User: The target is a PilZ domain-containing protein from Uliginosibacterium: MLVQLMEVGDIPKDTGGAEKRSSARKRVHWRMLILLNAGEKKPGYVVDVSEGGMQLQSIHSFPTGSVLDVAVFVPDARKAGSYLPTRFQCKVAYQVLKGSEVVLGVAFVGAEDEALQRLRAAMNMS

The starting nanobody, numbered sequentially along its chain, is: QVQLVESGGGLVQAGGSLRLSCAASGSDFKPAFMGWYRQAPGKQREVVATSNLVGNTYYADSVKGRFTISRDNDKNTVDLQMNNLKPEDTADYYCRAEELRSPDEFDDYWGQGTQVTVSS

The predicted pose of the binder on its target:
């Protein structure tokens, strides 16, 4: 059973303008690293992604409210089979144990415009 | 392509202060970690301080409370403020940056070093 991220971007469509809201969540399986101090890296996967956050699958837990430095290997929409290391600053909103693994629901609290553009491009890939 | 350039080393009396600076050249360089390492004569290179993008820092026990690392992610610079210097801090100080290529491959970049000499 997959744990779904509590999605901030799941806002009902009730705008007075023609602006299109961000897409819902997309299920993915992208490699990622949680970058700790002193060069330590904890590997895992992104299993769900939206414009506002993601779900990370790892064997390591982190307290709710922790801010993580996460490198996601986002598929390159311009070059099939390649990946772009893409950095996100992520706040842990919740975590759920699944056997020997942890699913971390995280919200983006920092990312460069280029990172968000890569994310959007990869989310639109079929 | 990527070069790290240190500055700020020199001779200082014990109890004094020194600020080291390191700048990374090159566009699109987004290191996972930047930090300072040192190597005294006859010893192995050791970590002094590191910083990641979210401001998590690491300090060796021998420098805690005396040294402060600061990182500017927009300029790709990392500075080391060294206060209350001791003769034991005498070493070549090296800037290091680590960049991720893939989940399993990392490129290390090292500066050429800057000498710090603390006289008693």
């Amino acid at each position: 059973m997959l744990v779904q991220l509590m999605e901030v971007g799941d806002i009902p469509k009730d705008t007075g303008g023609a602006e299109k809201r961000s897409s819902a969540r997309k299920r993915v399986h992208w490699r990622m690293l949680i970058l700790l101090n002193a060069g330590e890296k904890k590997p895992g996967y992104v299993v769900d992604v939206s414009e506002g956050g993601m779900q990370l699958q790892s064997i390591h837990s982190f307290p709710t409210g922790s801010v993580l430095d996460v490198a996601v290997f986002v598929p390159d929409a311009r070059k099939a089979g390649s990946y772009l290391p893409t950095r996100f600053q992520c706040k842990v909103a919740y975590q759920v144990l699944k056997g020997s693994e942890v699913v971390l629901g995280v919200a983006f609290v920092g990312a460069e415009d280029e990172a968000l553009q890569r994310l959007r491009a990869a989310m639109n890939m079929s | 392509q990527v070069q790290l350039v240190e500055s700020g080393g020199g001779l200082v009396q014990a109890g004094g202060s020194l600020r080291l600076s390191c700048a990374a050249s090159g566009s699109d360089f987004k290191p996972a970690f930047m930090g300072w390492y040192r190597q005294a004569p006859g010893k192995q290179r050791e970590v002094v301080a590191t910083s990641n993008l979210v401001g998590n820092t690491y300090y060796a026990d021998s420098v805690k409370g005396r040294f402060t690392i600061s990182r500017d992610n927009d300029k790709n610079t990392v500075d080391l403020q060294m206060n209350n210097l001791k003769p034991e801090d005498t070493a070549d100080y090296y800037c290091r940056a680590e960049e991720l290529r893939s989940p399993d491959e990392f490129d290390d970049y090292w500066g050429q070093g800057t000498q710090v000499t603390v006289s008693s």

Model: All structures and binding outcomes here are computed predictions, not measurements.

User: True or false: a variant with Y58K and P103V would outperform the starting nanobody.

Model: True, it is predicted to bind far better and becomes the current lead. Y58 rests against target N37 and A38, whereas K58 only grazes N37. V103 keeps proline's contacts with target R31 and F73. Nearby, binder N52 gains a hydrogen bond to the target's L36 backbone, but neither substitution can take sole credit.

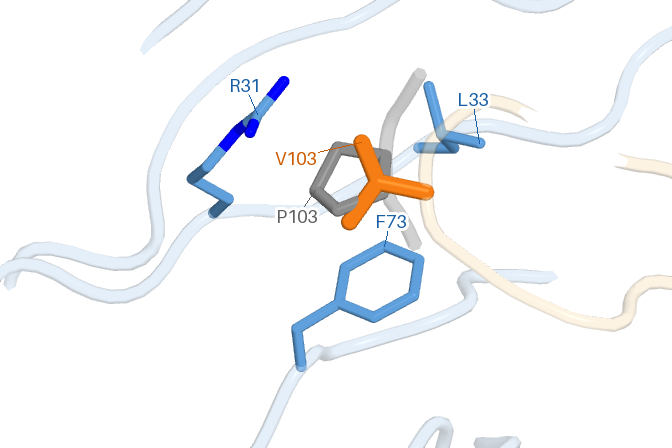
P103V beside target R31, L33 and F73, with the old side chain gray, the new one orange and target residues blue. Each close-up shows one of several predicted models, with close polar atoms joined by dashes; the text follows the consensus of the predictions, so the two can differ.

User: If L53I and S102I were the only differences, would binding stay the same?

Model: No, predicted binding falls sharply. Residue 53 still meets target D69, and 102 still skims target F73 and P85. Binder F106 loses target L35, but the contacts hardly explain so large a drop.

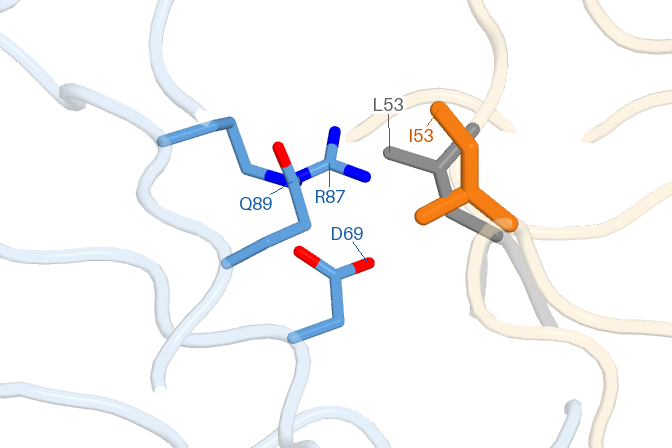
L53I beside target D69, R87 and Q89.

User: Is P31N with L100R going to bind worse?

Model: Yes, far worse in the prediction. P31 lightly touches target R87, and L100 lies against target F73 and P85. The variant cannot be placed reliably, so its contacts are unknown, though arginine may suit that nonpolar patch poorly.

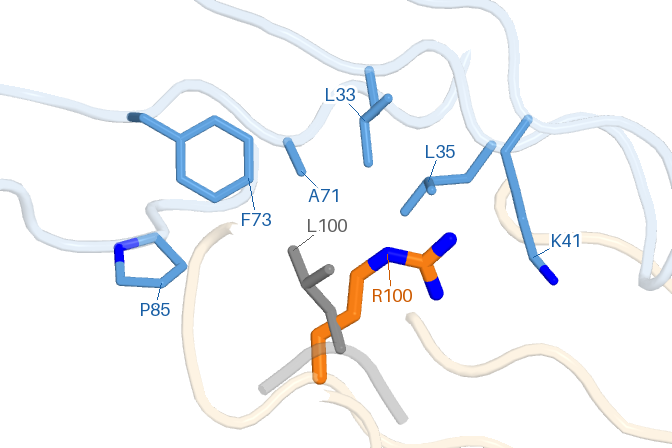
L100R, laid onto the earlier design's pose, near target L33, L35, F73 and P85.

User: F33T plus L53R: good idea or bad idea?

Model: Bad idea; modelled binding drops. F33 spans target L35, N37, A38 and K41, while threonine keeps only A38, adding a hydrogen bond to its backbone. R53 still meets target D69 but brings positive charge near target R87. Either lost coverage or repulsion could contribute.

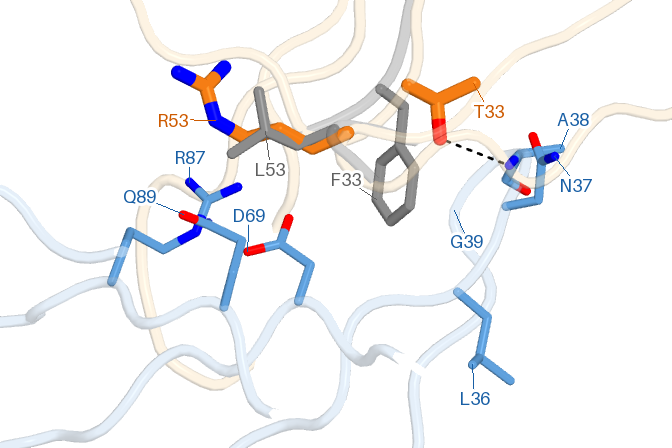
F33T and L53R with target N37, A38, D69 and R87.

User: I'm thinking about L53Y. Worth it?

Model: Probably, yes. A gain is predicted, and Y53 joins the current lead. Tyrosine keeps leucine's contact with target D69 and also reaches Q89. Its long, polar-tipped ring plausibly suits this polar stretch of strands.

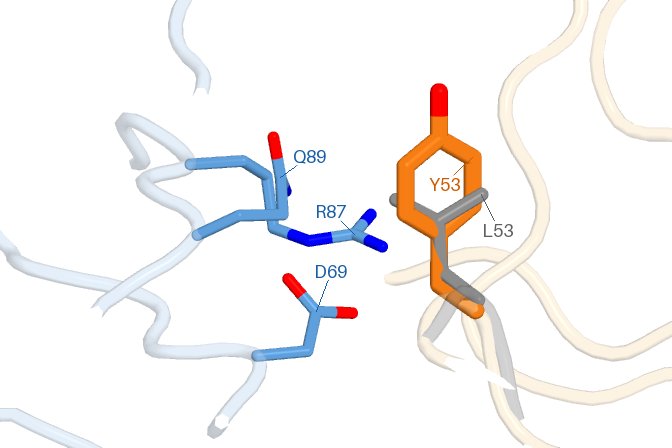
L53Y beside target D69, R87 and Q89.

User: Would F33L strengthen the grip?

Model: No, it is expected to weaken it. Leucine touches target A38 and G39, giving up the ring's contacts with L35, N37 and K41. Hydrophobicity alone seems insufficient without a broad aromatic face.

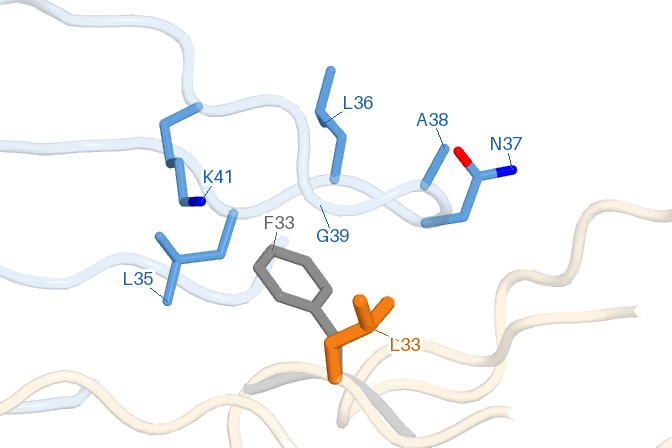
F33L among target L35, N37, A38, G39 and K41.

User: True or false: L100I with V103P would beat the current lead.

Model: False, they are predicted to tie, so neither substitution is kept. Residue 100 trades target P85 for L33 and A71, and proline at 103 adds target R31, while both retain F73. Touching more residues need not improve a design.

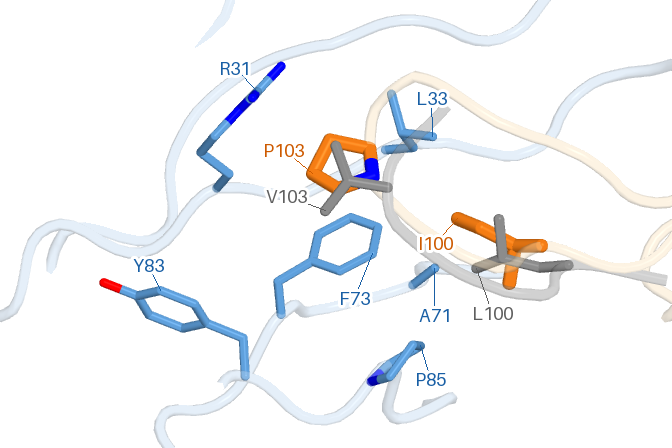
L100I and V103P with target R31, L33, A71, F73 and P85.

User: With A32D as the only change, would binding hold steady?

Model: No, computed binding drops steeply. Alanine just brushes target L35, D69 and R87. Aspartate presses against L35 and forms a salt bridge with R87, but binder Y53 shifts off target D69 and Q89. The new charge pair apparently fails to offset that disturbance.

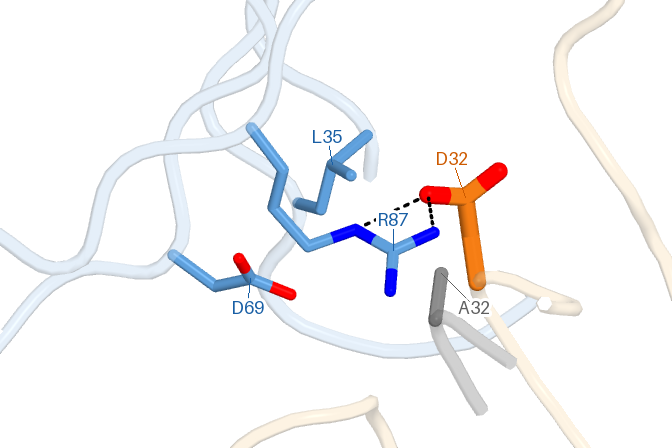
A32D beside target L35, D69 and R87.

User: Will K58H with E98Q bind worse?

Model: Yes, worse by prediction. H58 loses lysine's faint contact with target N37, and Q98 grazes target G39 instead of A38 and K41. Removing a negative charge near K41 may matter, but the two effects cannot be separated.

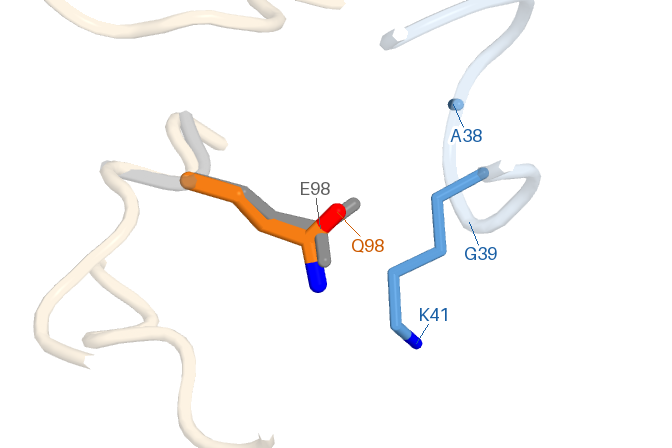
E98Q near target A38, G39 and K41.

User: Is L100P with V103P a good or bad idea?

Model: Good idea; predicted affinity rises, and this becomes the current lead. P100 sits more lightly on target F73 and P85 than leucine does. P103 extends from target F73 to R31 and Y83, and binder S102 also reaches Y83. Since I100 with P103 only ties, proline at 100 appears to make the difference, perhaps by shaping the CDR3 loop.

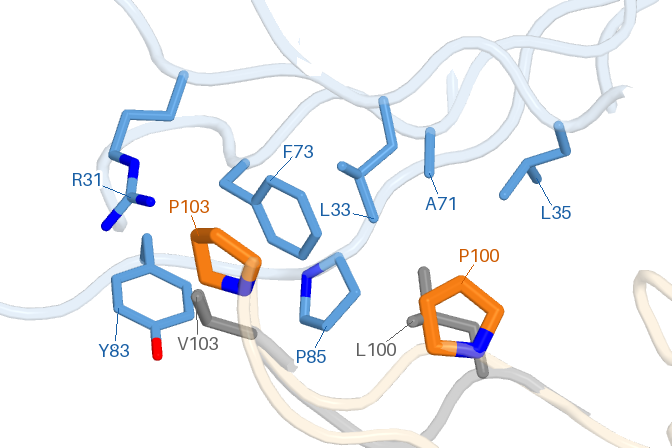
L100P and V103P with target R31, F73, Y83 and P85.

User: Is E98P worth trying?

Model: Probably not; binding is predicted to fall. Proline still skims target A38 but loses K41. Binder S102 and P103 leave target Y83, and binder K30 loses its salt bridge to target E112, suggesting effects well beyond the substituted position.

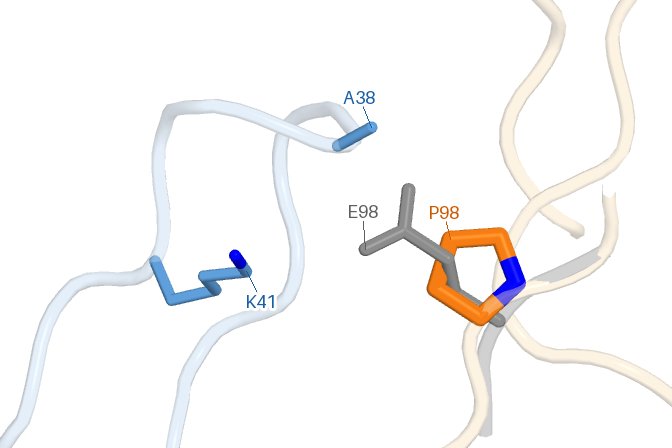
E98P near target A38 and K41.

User: Would K30R with P100L tighten the hold?

Model: No, the modelled hold loosens. Like lysine, R30 pairs with target E112 and makes a backbone hydrogen bond to target R87, but its charge now lies near R87's. L100 sits more firmly on target F73, while binder S102 loses target Y83. Repulsion or altered loop shape could be responsible.

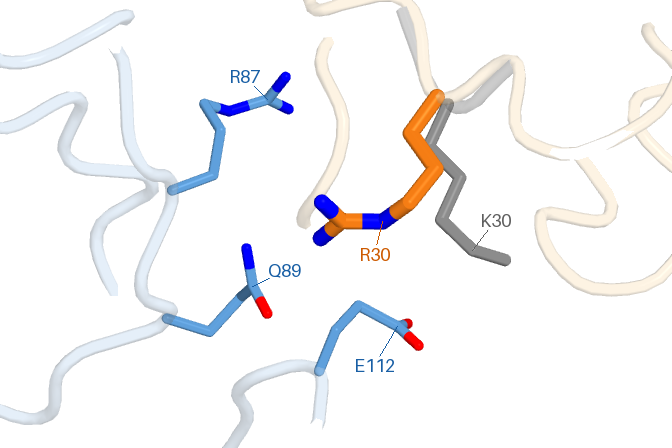
K30R beside target R87, Q89 and E112.

User: True or false: F33Y with P103M would outperform the current lead.

Model: False, a tie is predicted, and the lead stays. Y33 hydrogen-bonds to the target backbone at L36 and N37 but gives up L35 and K41. M103 exchanges target Y83 for M32, L33 and P43. Salt bridges to target R31 and E112 also disappear, so gains and losses may cancel.

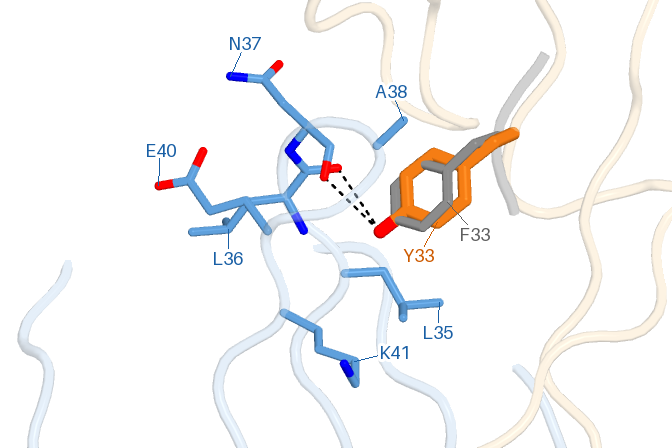
F33Y among target L35, L36, N37, A38 and K41.

User: If A32L were the sole difference, would binding be unchanged?

Model: No, a large decrease is predicted. Leucine leans on target L35 and K41, where alanine makes little or no contact. Binder F33 loses K41, and binder N52 loses its hydrogen bond to the L35 backbone. The extra bulk seems to displace its neighbors.

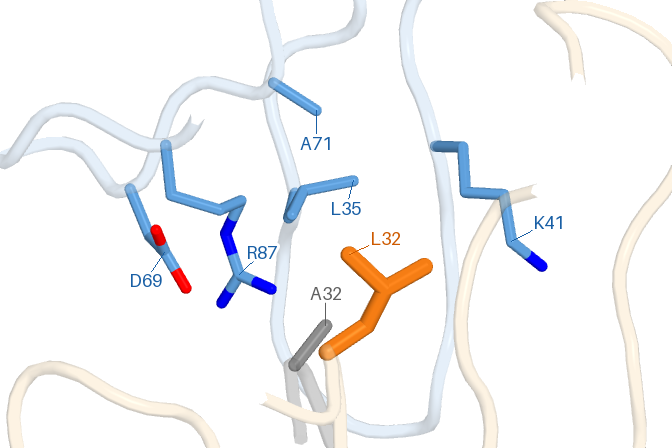
A32L near target L35, K41, D69 and R87.

User: Is E98I going to bind worse?

Model: Yes, it is computed to be much worse. Glutamate's light contacts with target A38 and K41 vanish, as does binder K30's salt bridge to target E112. Such faint contacts explain little alone, but E98 may supply attraction to K41 or support the loop.

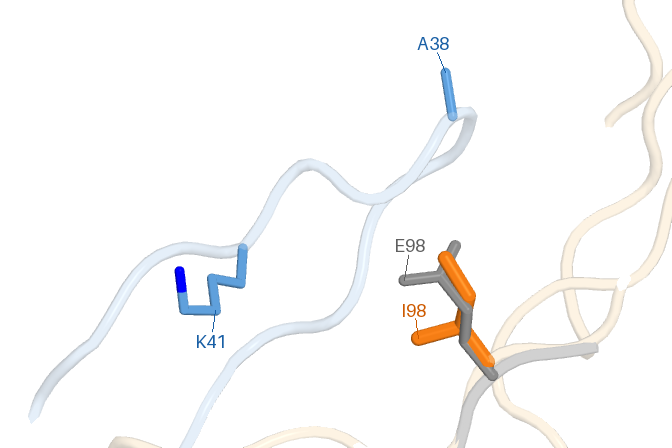
E98I near target A38 and K41.

User: A32V and Y53I together: good or bad for binding?

Model: Bad; expected binding drops heavily. V32 retains only a glancing contact with target R87, and I53 keeps target D69 but loses Q89. Binder N52 again loses its bond to the target's L35 backbone. Either substitution could be costly.

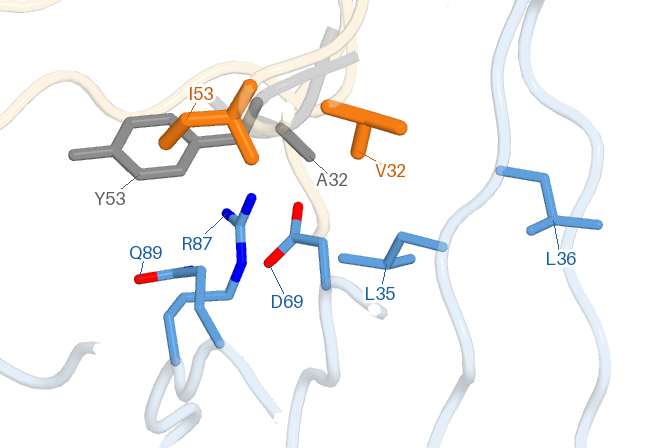
A32V and Y53I with target L35, D69, R87 and Q89.

User: How about T50V with F106Q? Worthwhile?

Model: Probably not, as weaker binding is predicted. Residue 50 meets target A38 either way. F106 covers target L33, L35 and K41, whereas glutamine offers just a hydrogen bond to K41. Uncovering those leucines is a plausible cost, though T50V may contribute.

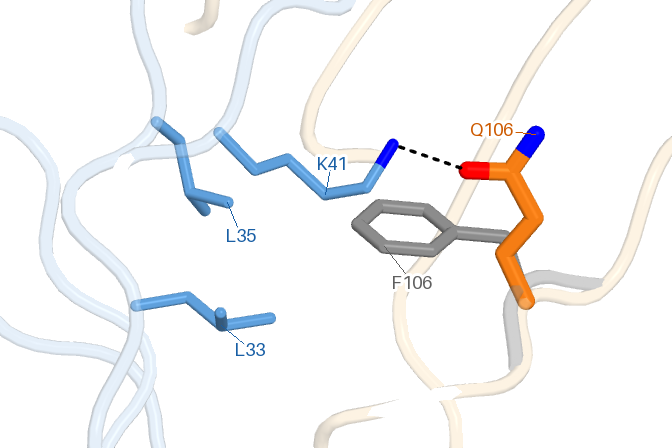
F106Q beside target L33, L35 and K41.

User: Would F33N with E99M strengthen binding?

Model: No, predicted binding weakens. N33 reaches only target A38 and G39, losing the ring's wider coverage, and M99 forfeits glutamate's salt bridge with target R87. Both losses may count.

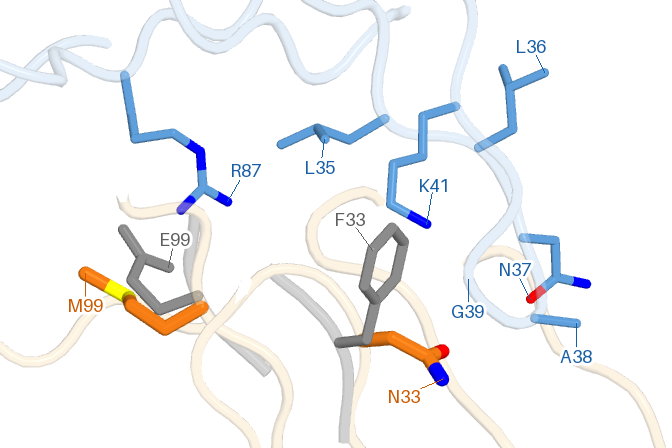
F33N and E99M with target L35, A38, G39, K41 and R87.

User: Which design comes out best overall?

Model: The one carrying L53Y, Y58K and L100P, with its original P103 restored. It is predicted to bind far better than the start, with a confidently modelled interface: QVQLVESGGGLVQAGGSLRLSCAASGSDFKPAFMGWYRQAPGKQREVVATSNYVGNTKYADSVKGRFTISRDNDKNTVDLQMNNLKPEDTADYYCRAEEPRSPDEFDDYWGQGTQVTVSS

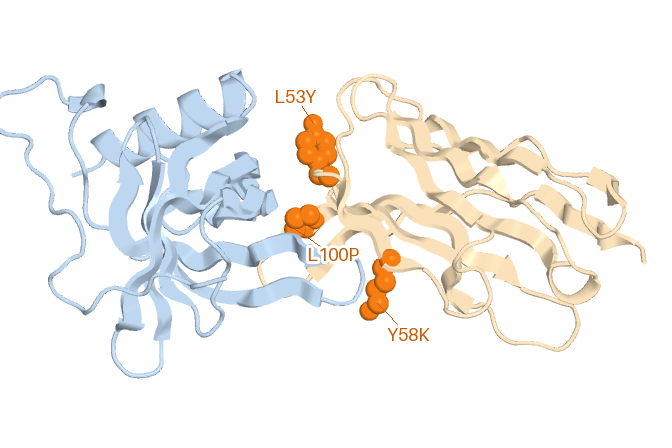
The final complex, with the target pale blue, the binder pale orange and side chains that differ from the start as orange spheres.

User: What does this target want from a binder?

Model: The predictions favor aromatic side chains across its strands and adjoining loop: binder F33 over target L35, N37, A38 and K41, Y53 against target D69 and Q89, and F106 over target L33 and L35. Binder N52 hydrogen-bonds to the target backbone, and V54 adds packing on target V67. Complementary charges pair binder K30, E99 and D104 with target E112, R87 and R31, respectively. Prolines at binder 100 and 103 suit the patch around target F73 and Y83, although 103 appears more tolerant.

They also favor keeping alanine at binder 32 and glutamate at 98, despite their sparse contacts. They disfavor larger residues at 32, nonaromatic ones at 33 and, less certainly, isoleucine at 53 or positive charge close to target R87.